The target is an ArnR1-like winged helix-turn-helix domain-containing protein.

Target sequence: MDWDKYGFVSASKYRKKVVLALQKKPKTPKEIEEEVGYHLSHVSNTLGELSDEGIVRCLTEKRSKGRVYGLTKLGEEIAQQLVK

Starting antibody Fv, with heavy (H:) and light (L:) chains each numbered sequentially: VH: EVQLQESGPSLVKPSQTLSLTCSVTGDSITNDNWSWIRKFPGNKLEYMGYISFDGIIDYHPSLKSRISITRDTSKNQYYLQLNSVTTEDTATYYCASKNLAVWGAGTTVTVSS VL: DIVLTQSPATLSVTPGDSVSLSCRASQSVERNLHWYQQKSHESPRLLIKYASRSISGIPSRFSGSGSGTDFTLSINSVETEDFGMYFCQQSLGPSYTFGGGTKLEIK

The predicted pose of the binder on its target:
């Protein structure tokens, strides 16, 4: 467990909610918006922050349609810790 | 290595539209979120807005009525348009990654008659 | 808008001095506060992210502290290359704001 990255996620309401939303299954930014209730621009910004830290990744990099995001192995470890 | 370079006119007349291009090399613009920032005379920085990897936009509220950020993924470029400029829009304009870790060199735009 | 207030506006020092730069937010930004250096004729450079996280390639004499509304950038033993402008920036949400800056200049 990377506790520095865990702290990065757990200290932000946006990052926590997005990580937990992706724990269930990979999702598009629109699907995340619908689940967590944040504006799409906040969701997209948060996905960028999480991707920069290796917590999420785009599963559909060649998309001309909405991109699907999932947790990395690190992201799954963080999500499991968040729900304890 | 990701590099950004701004291009566009250095002089724009009041009431016209300021149009700038950011050319990105070293990565696809579809892999990150991208922003515009400007620095006024007197060293005041203003975050203008961004465009996401998916083309989702968000603008600073003070600019919302005049600003447009777009992209062309085939050219690996994104763009700034600022309508109805005044002398108050004179600044150095930067493109940058959304996390502000990578910045372009900046381009100075003067708004003058 | 979240207003970031930096103080002092100008800090005059001799190389070798240790200094602290202050940034105060008008509301809590948690730890979503970042520090940048901008020297004359250069683009801003990220020094510290998320209040205290180091950046690869930045000298260890730069460190950050704080959370909530009060933040400090510390420079131990200022070097001649450190003179320039320093800005704080908040990223609590997608609409960022910057502080007004502190100019670090030679005494």
């Amino acid at each position: 467990m990377d506790w520095d990255k865990y702290g990065f996620v757990s200290a932000s309401k946006y990052r926590k909610k997005v990580v937990l939303a992706l724990q269930k299954k990979p999702k598009t930014p629109k699907e995340i918006e619908e689940e967590v209730g944040y504006h799409l621009s906040h969701v997209s910004n948060t996905l960028g922050e999480l991707s920069d830290e290796g917590i999420v990744r785009c599963l559909t990099e060649k998309r001309s349609k909405g991109r699907v995001y999932g947790l990395t192995k690190l992201g799954e470890e963080i999500a499991q810790q968040l729900v304890k | 290595e990701v590099q950004l370079q701004e291009s566009g006119p250095s002089l724009v007349k009041p009431s016209q539209t300021l149009s700038l291009t950011c050319s990105v090399t070293g990565d696809s613009i579809t892999n990150d979120n991208w922003s515009w920032i400007r620095k006024f005379p007197g060293n005041k920085l203003e975050y203008m807005g961004y465009i996401s990897f998916d083309g989702i936009i968000d603008y600073h509220p003070s600019l919302k009525s005049r600003i447009s950020i777009t992209r062309d993924t085939s050219k690996n470029q994104y763009y700034l348009q600022l309508n109805s400029v005044t002398t108050e829009d004179t600044a150095t304009y930067y493109c940058a990654s959304k996390n502000l870790a990578v910045w372009g060199a900046g381009t100075t735009v003067t708004v003058s008659s | 808008d979240i207003v970031l207030t930096q103080s002092p506006a100008t800090l005059s020092v001799t190389p070798g001095d240790s200094v602290s730069l202050s940034c105060r937010a008008s509301q809590s930004v948690e730890r979503n506060l970042h520090w940048y250096q901008q020297k004359s004729h250069e683009s801003p450079r990220l020094l510290i992210k998320y209040a205290s996280r180091s950046i690869s390639g930045i000298p260890s004499r730069f460190s950050g502290s704080g959370s909530g509304t009060d933040f400090t950038l510390s420079i131990n033993s200022v070097e001649t290359e450190d003179f320039g402008m320093y800005f704080c920036q908040q990223s609590l949400g997608p609409s960022y704001t910057f502080g007004g800056g502190t100019k670090l200049e030679i005494k």

Every structure and binding effect here is computed rather than measured.

## Round 1: H:T30V + L:L92Y

H:T30V + L:L92Y weakens predicted affinity, so the starting design remains the reference, our best so far. H:T30 hydrogen-bonds to the target's R67 (target residues carry no prefix), and valine lacks its hydroxyl. L:L92 only grazes Y14. The variant cannot be placed reliably, and either replacement could be responsible.

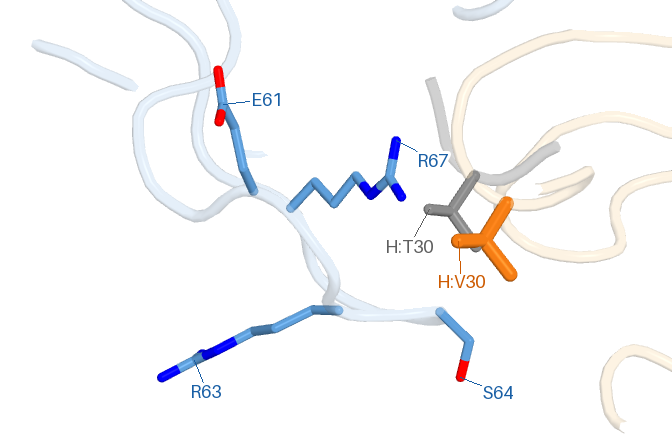
H:T30V near R63, S64 and R67, with the old side chain gray, the new one orange and target residues blue. Throughout, dashed lines are the polar contacts of just the one model drawn; the discussion ignores those that don't recur across predictions.

## Round 2: L:R53G

Predicted binding with L:R53G worsens sharply. This CDR-L2 arginine forms salt bridges with D4 and E53 on the target's helices. Glycine offers neither reach nor charge, and no dependable pose emerges. The bridges apparently outweigh any repulsion from nearby K5.

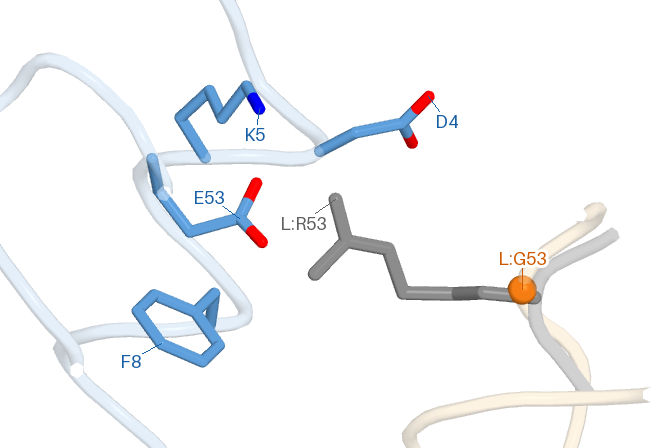
L:R53G with D4, K5, F8 and E53.

## Round 3: H:N31Y + H:D54Q

The binder bearing H:N31Y + H:D54Q is expected to stick far less well than the reference. H:N31 brushes R67, while H:D54 rests against it. Losing an acid beside that arginine could hurt, as could the tyrosine's bulk, but the new pose is too uncertain to say.

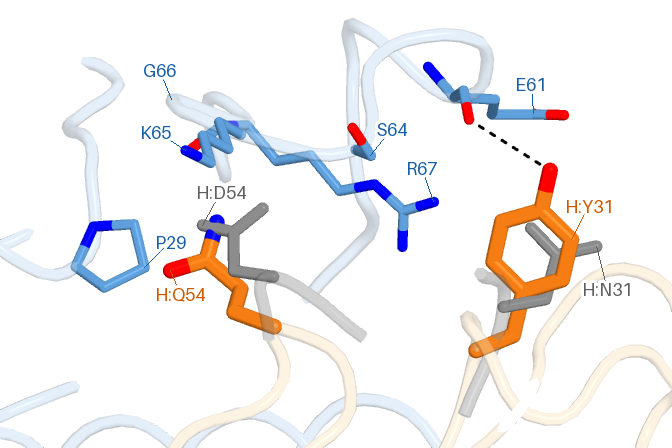
H:N31Y + H:D54Q near S64, K65 and R67.

## Round 4: H:F53L

With H:F53L, modelled binding climbs steeply, giving a new reference. In CDR-H2, the phenylalanine lies against both R67, in a loop, and Y69, on a strand. Leucine keeps only the R67 contact, and neighbouring H:D54 gains a hydrogen bond to Y69. Removing the ring may let that polar pair settle together.

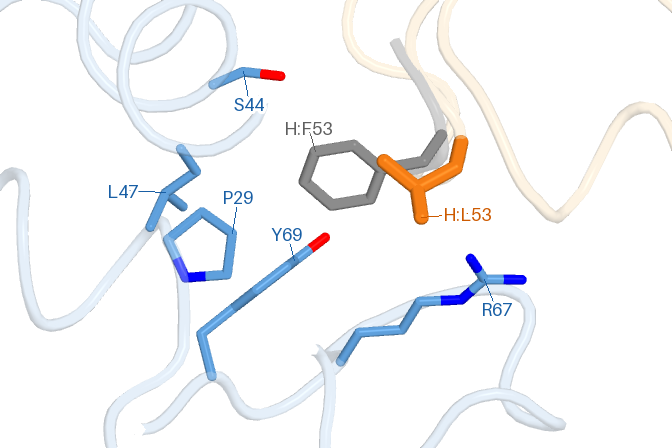
H:F53L with S44, R67 and Y69.

## Round 5: H:N33V + L:P94A

The predicted outcome of H:N33V + L:P94A is a large loss. H:N33 lightly touches S44 and G48, and L:P94 sits against H42 and N45. Alanine gives up proline's contact surface and rigidity, which might unsettle CDR-L3. With no trustworthy pose, though, the valine is equally suspect.

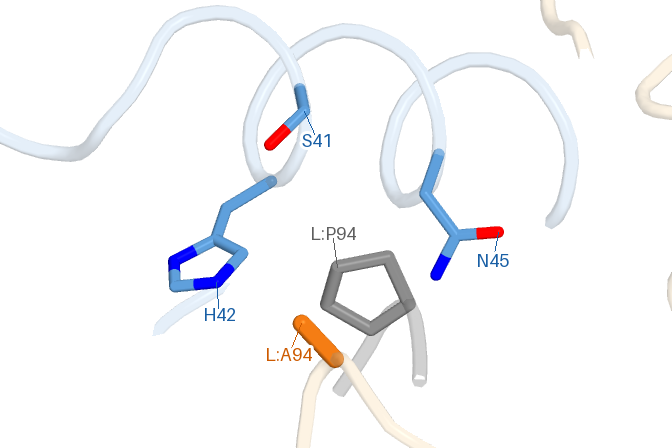
L:P94A with S41, H42 and N45.

## Round 6: H:N31S + H:L53R

H:N31S + H:L53R improves predicted affinity, and both replacements enter the reference. H:31 makes no lasting contact before or after. Where leucine simply leans on R67, arginine makes a backbone hydrogen bond with it and lies against Y69. These contacts may offset the two positive charges sitting close together, though the serine's share is unknown.

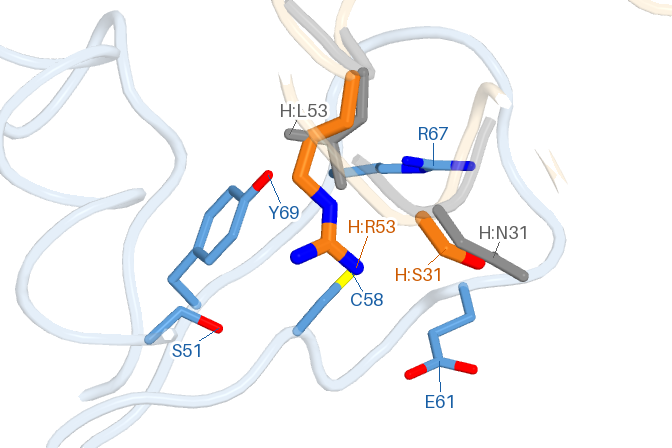
H:N31S + H:L53R near S51, R67 and Y69.

## Round 7: L:L92F

Computed binding with L:L92F worsens greatly. Like leucine, phenylalanine only skims Y14 and H42. Elsewhere, L:Y96 gains a hydrogen bond to N45, while H:Y50 loses one to that residue's backbone. This small exchange does not explain so large a drop.

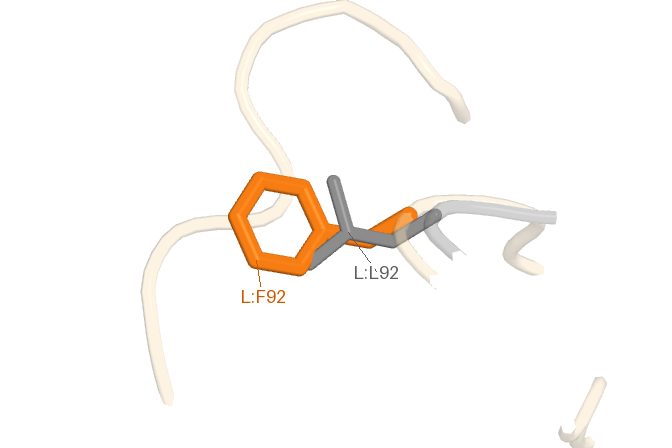
L:L92F, with no target residue close enough to draw.

## Round 8: H:D54Q + L:Y96Q

The binder bearing H:D54Q + L:Y96Q is predicted to hold on far more weakly than the reference. H:D54 touches R67 and Y69 and hydrogen-bonds to the latter, while L:Y96 grazes N45. The new arrangement is unresolved. H:D54Q has now appeared in two large losses, hinting that aspartate matters here, but never alone.

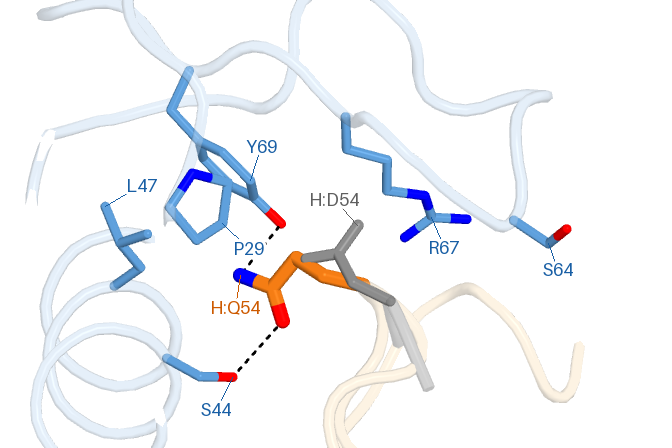
H:D54Q with S64, R67 and Y69.

## Round 9: L:L92H

Modelled binding after L:L92H falls far below the reference. Histidine keeps leucine's faint contact with Y14 and loses the one with H42, which hardly accounts for the result. Tyrosine, phenylalanine and histidine have all appeared in losses here, so rings may suit this part of CDR-L3 poorly.

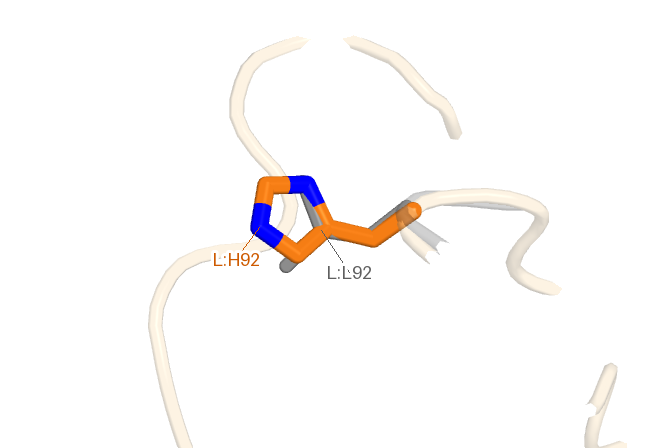
L:L92H, with no target residue near enough to show.

## Round 10: L:E30T + L:K49Y

For predicted engagement, L:E30T + L:K49Y is a major setback. L:E30 only brushes A11, S12 and K13, but the framework residue L:K49 forms a salt bridge with E53 that tyrosine cannot reproduce. That is a plausible cause, though the pose is uncertain and both replacements remove a charge.

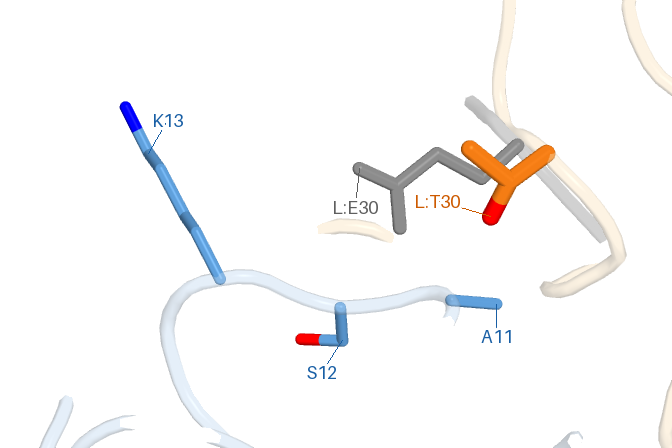
L:E30T beside A11, S12 and K13.

## Round 11: H:I57T + L:N32D + L:L92H

H:I57T + L:N32D + L:L92H lowers predicted affinity. H:57 stays in faint contact with S41, and L:D32 turns a hydrogen bond with R15 into a salt bridge. L:H92 again loses touch with H42. At N45, L:Y96 gains a hydrogen bond as H:Y50 and L:P94 lose contacts. The drop is milder than with L:L92H alone, suggesting that the other replacements partly compensate.

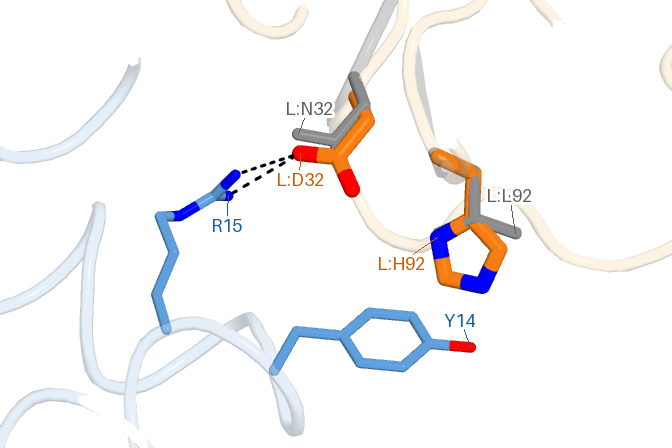
L:N32D + L:L92H with Y14 and R15.

## Round 12: H:N33D + H:L100G + L:N32D

Predicted binding with H:N33D + H:L100G + L:N32D improves, and all three join the reference. L:D32 again forms a salt bridge with R15, despite nearby E49. H:D33 only grazes G48, and H:100 has no stable contact either way.

Meanwhile, H:R53 trades its Y69 contact for a salt bridge with D52, and L:Y96 gains a bond to N45 as H:Y50 loses one. Better charge pairing may explain the gain, but no single replacement can claim it.

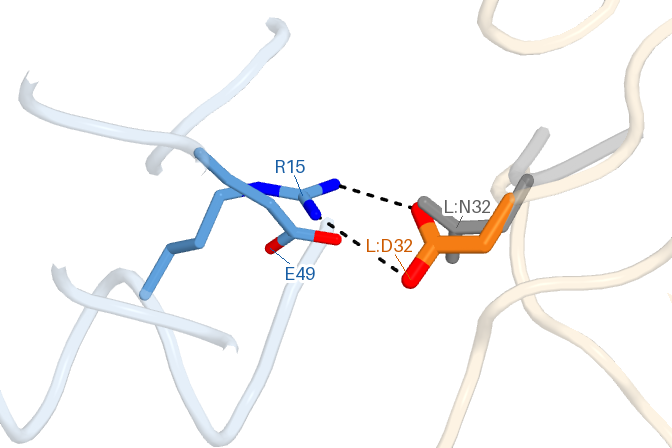
L:N32D with R15 and E49.

## Round 13: H:R53Q + H:G55H + L:R53N

The binder bearing H:R53Q + H:G55H + L:R53N is expected to stick much less well than the reference. H:Q53 hydrogen-bonds with R67 and Y69 but gives up the D52 salt bridge. L:N53 loses the bridges to D4 and E53, echoing round 2.

H:H55 reaches K65, yet the H:D54 bridge to R67 disappears, as do hydrogen bonds from H:D58 to S41 and H:R71 to S64. The new contacts probably cannot repay so much lost charge pairing.

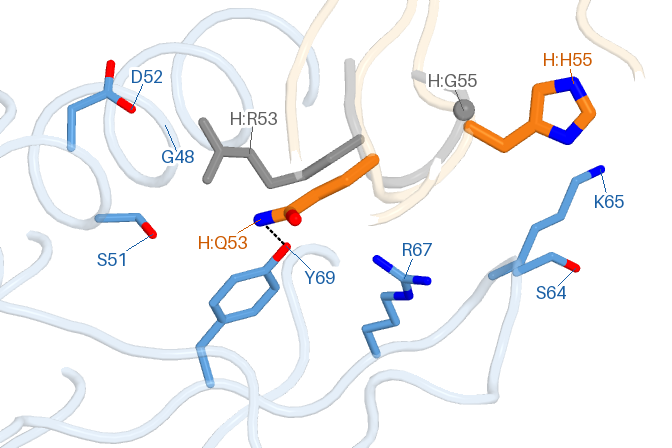
H:R53Q + H:G55H near D52, K65, R67 and Y69.

## Round 14: H:I57T + L:Y96K

After H:I57T + L:Y96K, modelled binding moves upward, and both are kept. H:57 still only brushes S41. L:K96 retains tyrosine's hydrogen bond to N45 without the ring contact, and its charge may suit nearby E49. H:K98 gains a bond to the N45 backbone, H:I56 swaps P29 for S41, and H:Y50 loses a bond to S41. The contacts do not single out either replacement.

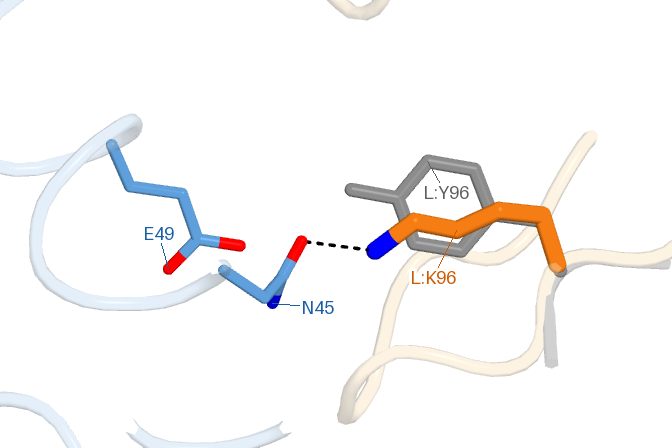
L:Y96K with N45 and E49.

## Round 15: L:Y50W + L:G93N + L:P94S

L:Y50W + L:G93N + L:P94S leaves predicted engagement about the same, so the reference stands. Tryptophan keeps the F8 contact, adds E49 and hydrogen-bonds to E53. However, L:N93 loses glycine's backbone bond with N45, and L:S94 loses proline's contacts with S41 and H42. H:Y50 gains bonds to S41 and N45, while L:K49, H:D58 and H:K98 each lose an interaction. Gains and losses seem to cancel.

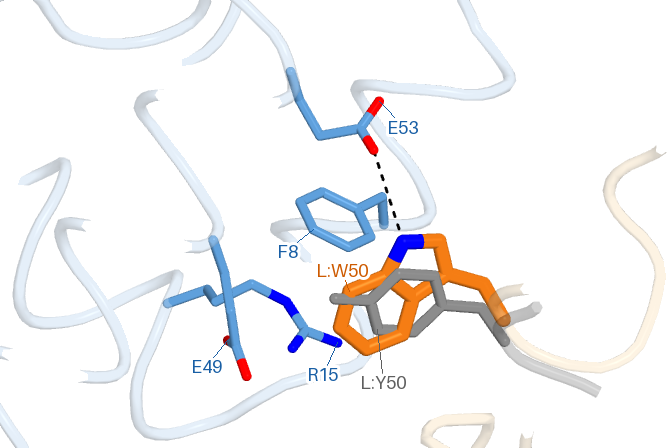
L:Y50W with F8, R15, E49 and E53.

## What this target wants

The best design comes from round 14 and is predicted to bind far better than the start, with a confidently modelled interface. It carries H:N31S + H:N33D + H:F53R + H:I57T + H:L100G + L:N32D + L:Y96K.

Final sequence: VH: EVQLQESGPSLVKPSQTLSLTCSVTGDSITSDDWSWIRKFPGNKLEYMGYISRDGITDYHPSLKSRISITRDTSKNQYYLQLNSVTTEDTATYYCASKNGAVWGAGTTVTVSS VL: DIVLTQSPATLSVTPGDSVSLSCRASQSVERDLHWYQQKSHESPRLLIKYASRSISGIPSRFSGSGSGTDFTLSINSVETEDFGMYFCQQSLGPSKTFGGGTKLEIK

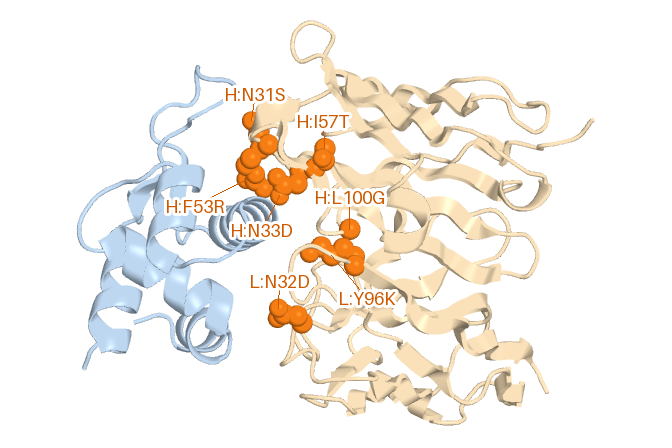
The final complex, with the target pale blue, the binder pale orange and side chains that differ from the start as orange spheres.

The predictions favor matched charges. The target's D4 and E53 want positive partners, supplied by L:R53 and, for E53, L:K49. D52 pairs with H:R53. R15 and R67 take aspartates at L:32 and H:54, the latter also hydrogen-bonding to Y69.

Along the helix carrying S41, S44 and N45, the favored design supplies hydrogen bonds from H:D58, H:S52, H:K98, L:K96 and the L:G93 backbone. Close packing comes from H:I56 on L40, L:P94 on H42, L:L92 on Y14 and an aromatic L:50 on F8.

The clearest things to avoid, each predicted from single replacements, are stripping away L:R53, putting a ring at L:92 and keeping phenylalanine at H:53. The case for preserving H:D54 and L:K49 is more tentative, since they change only alongside other residues.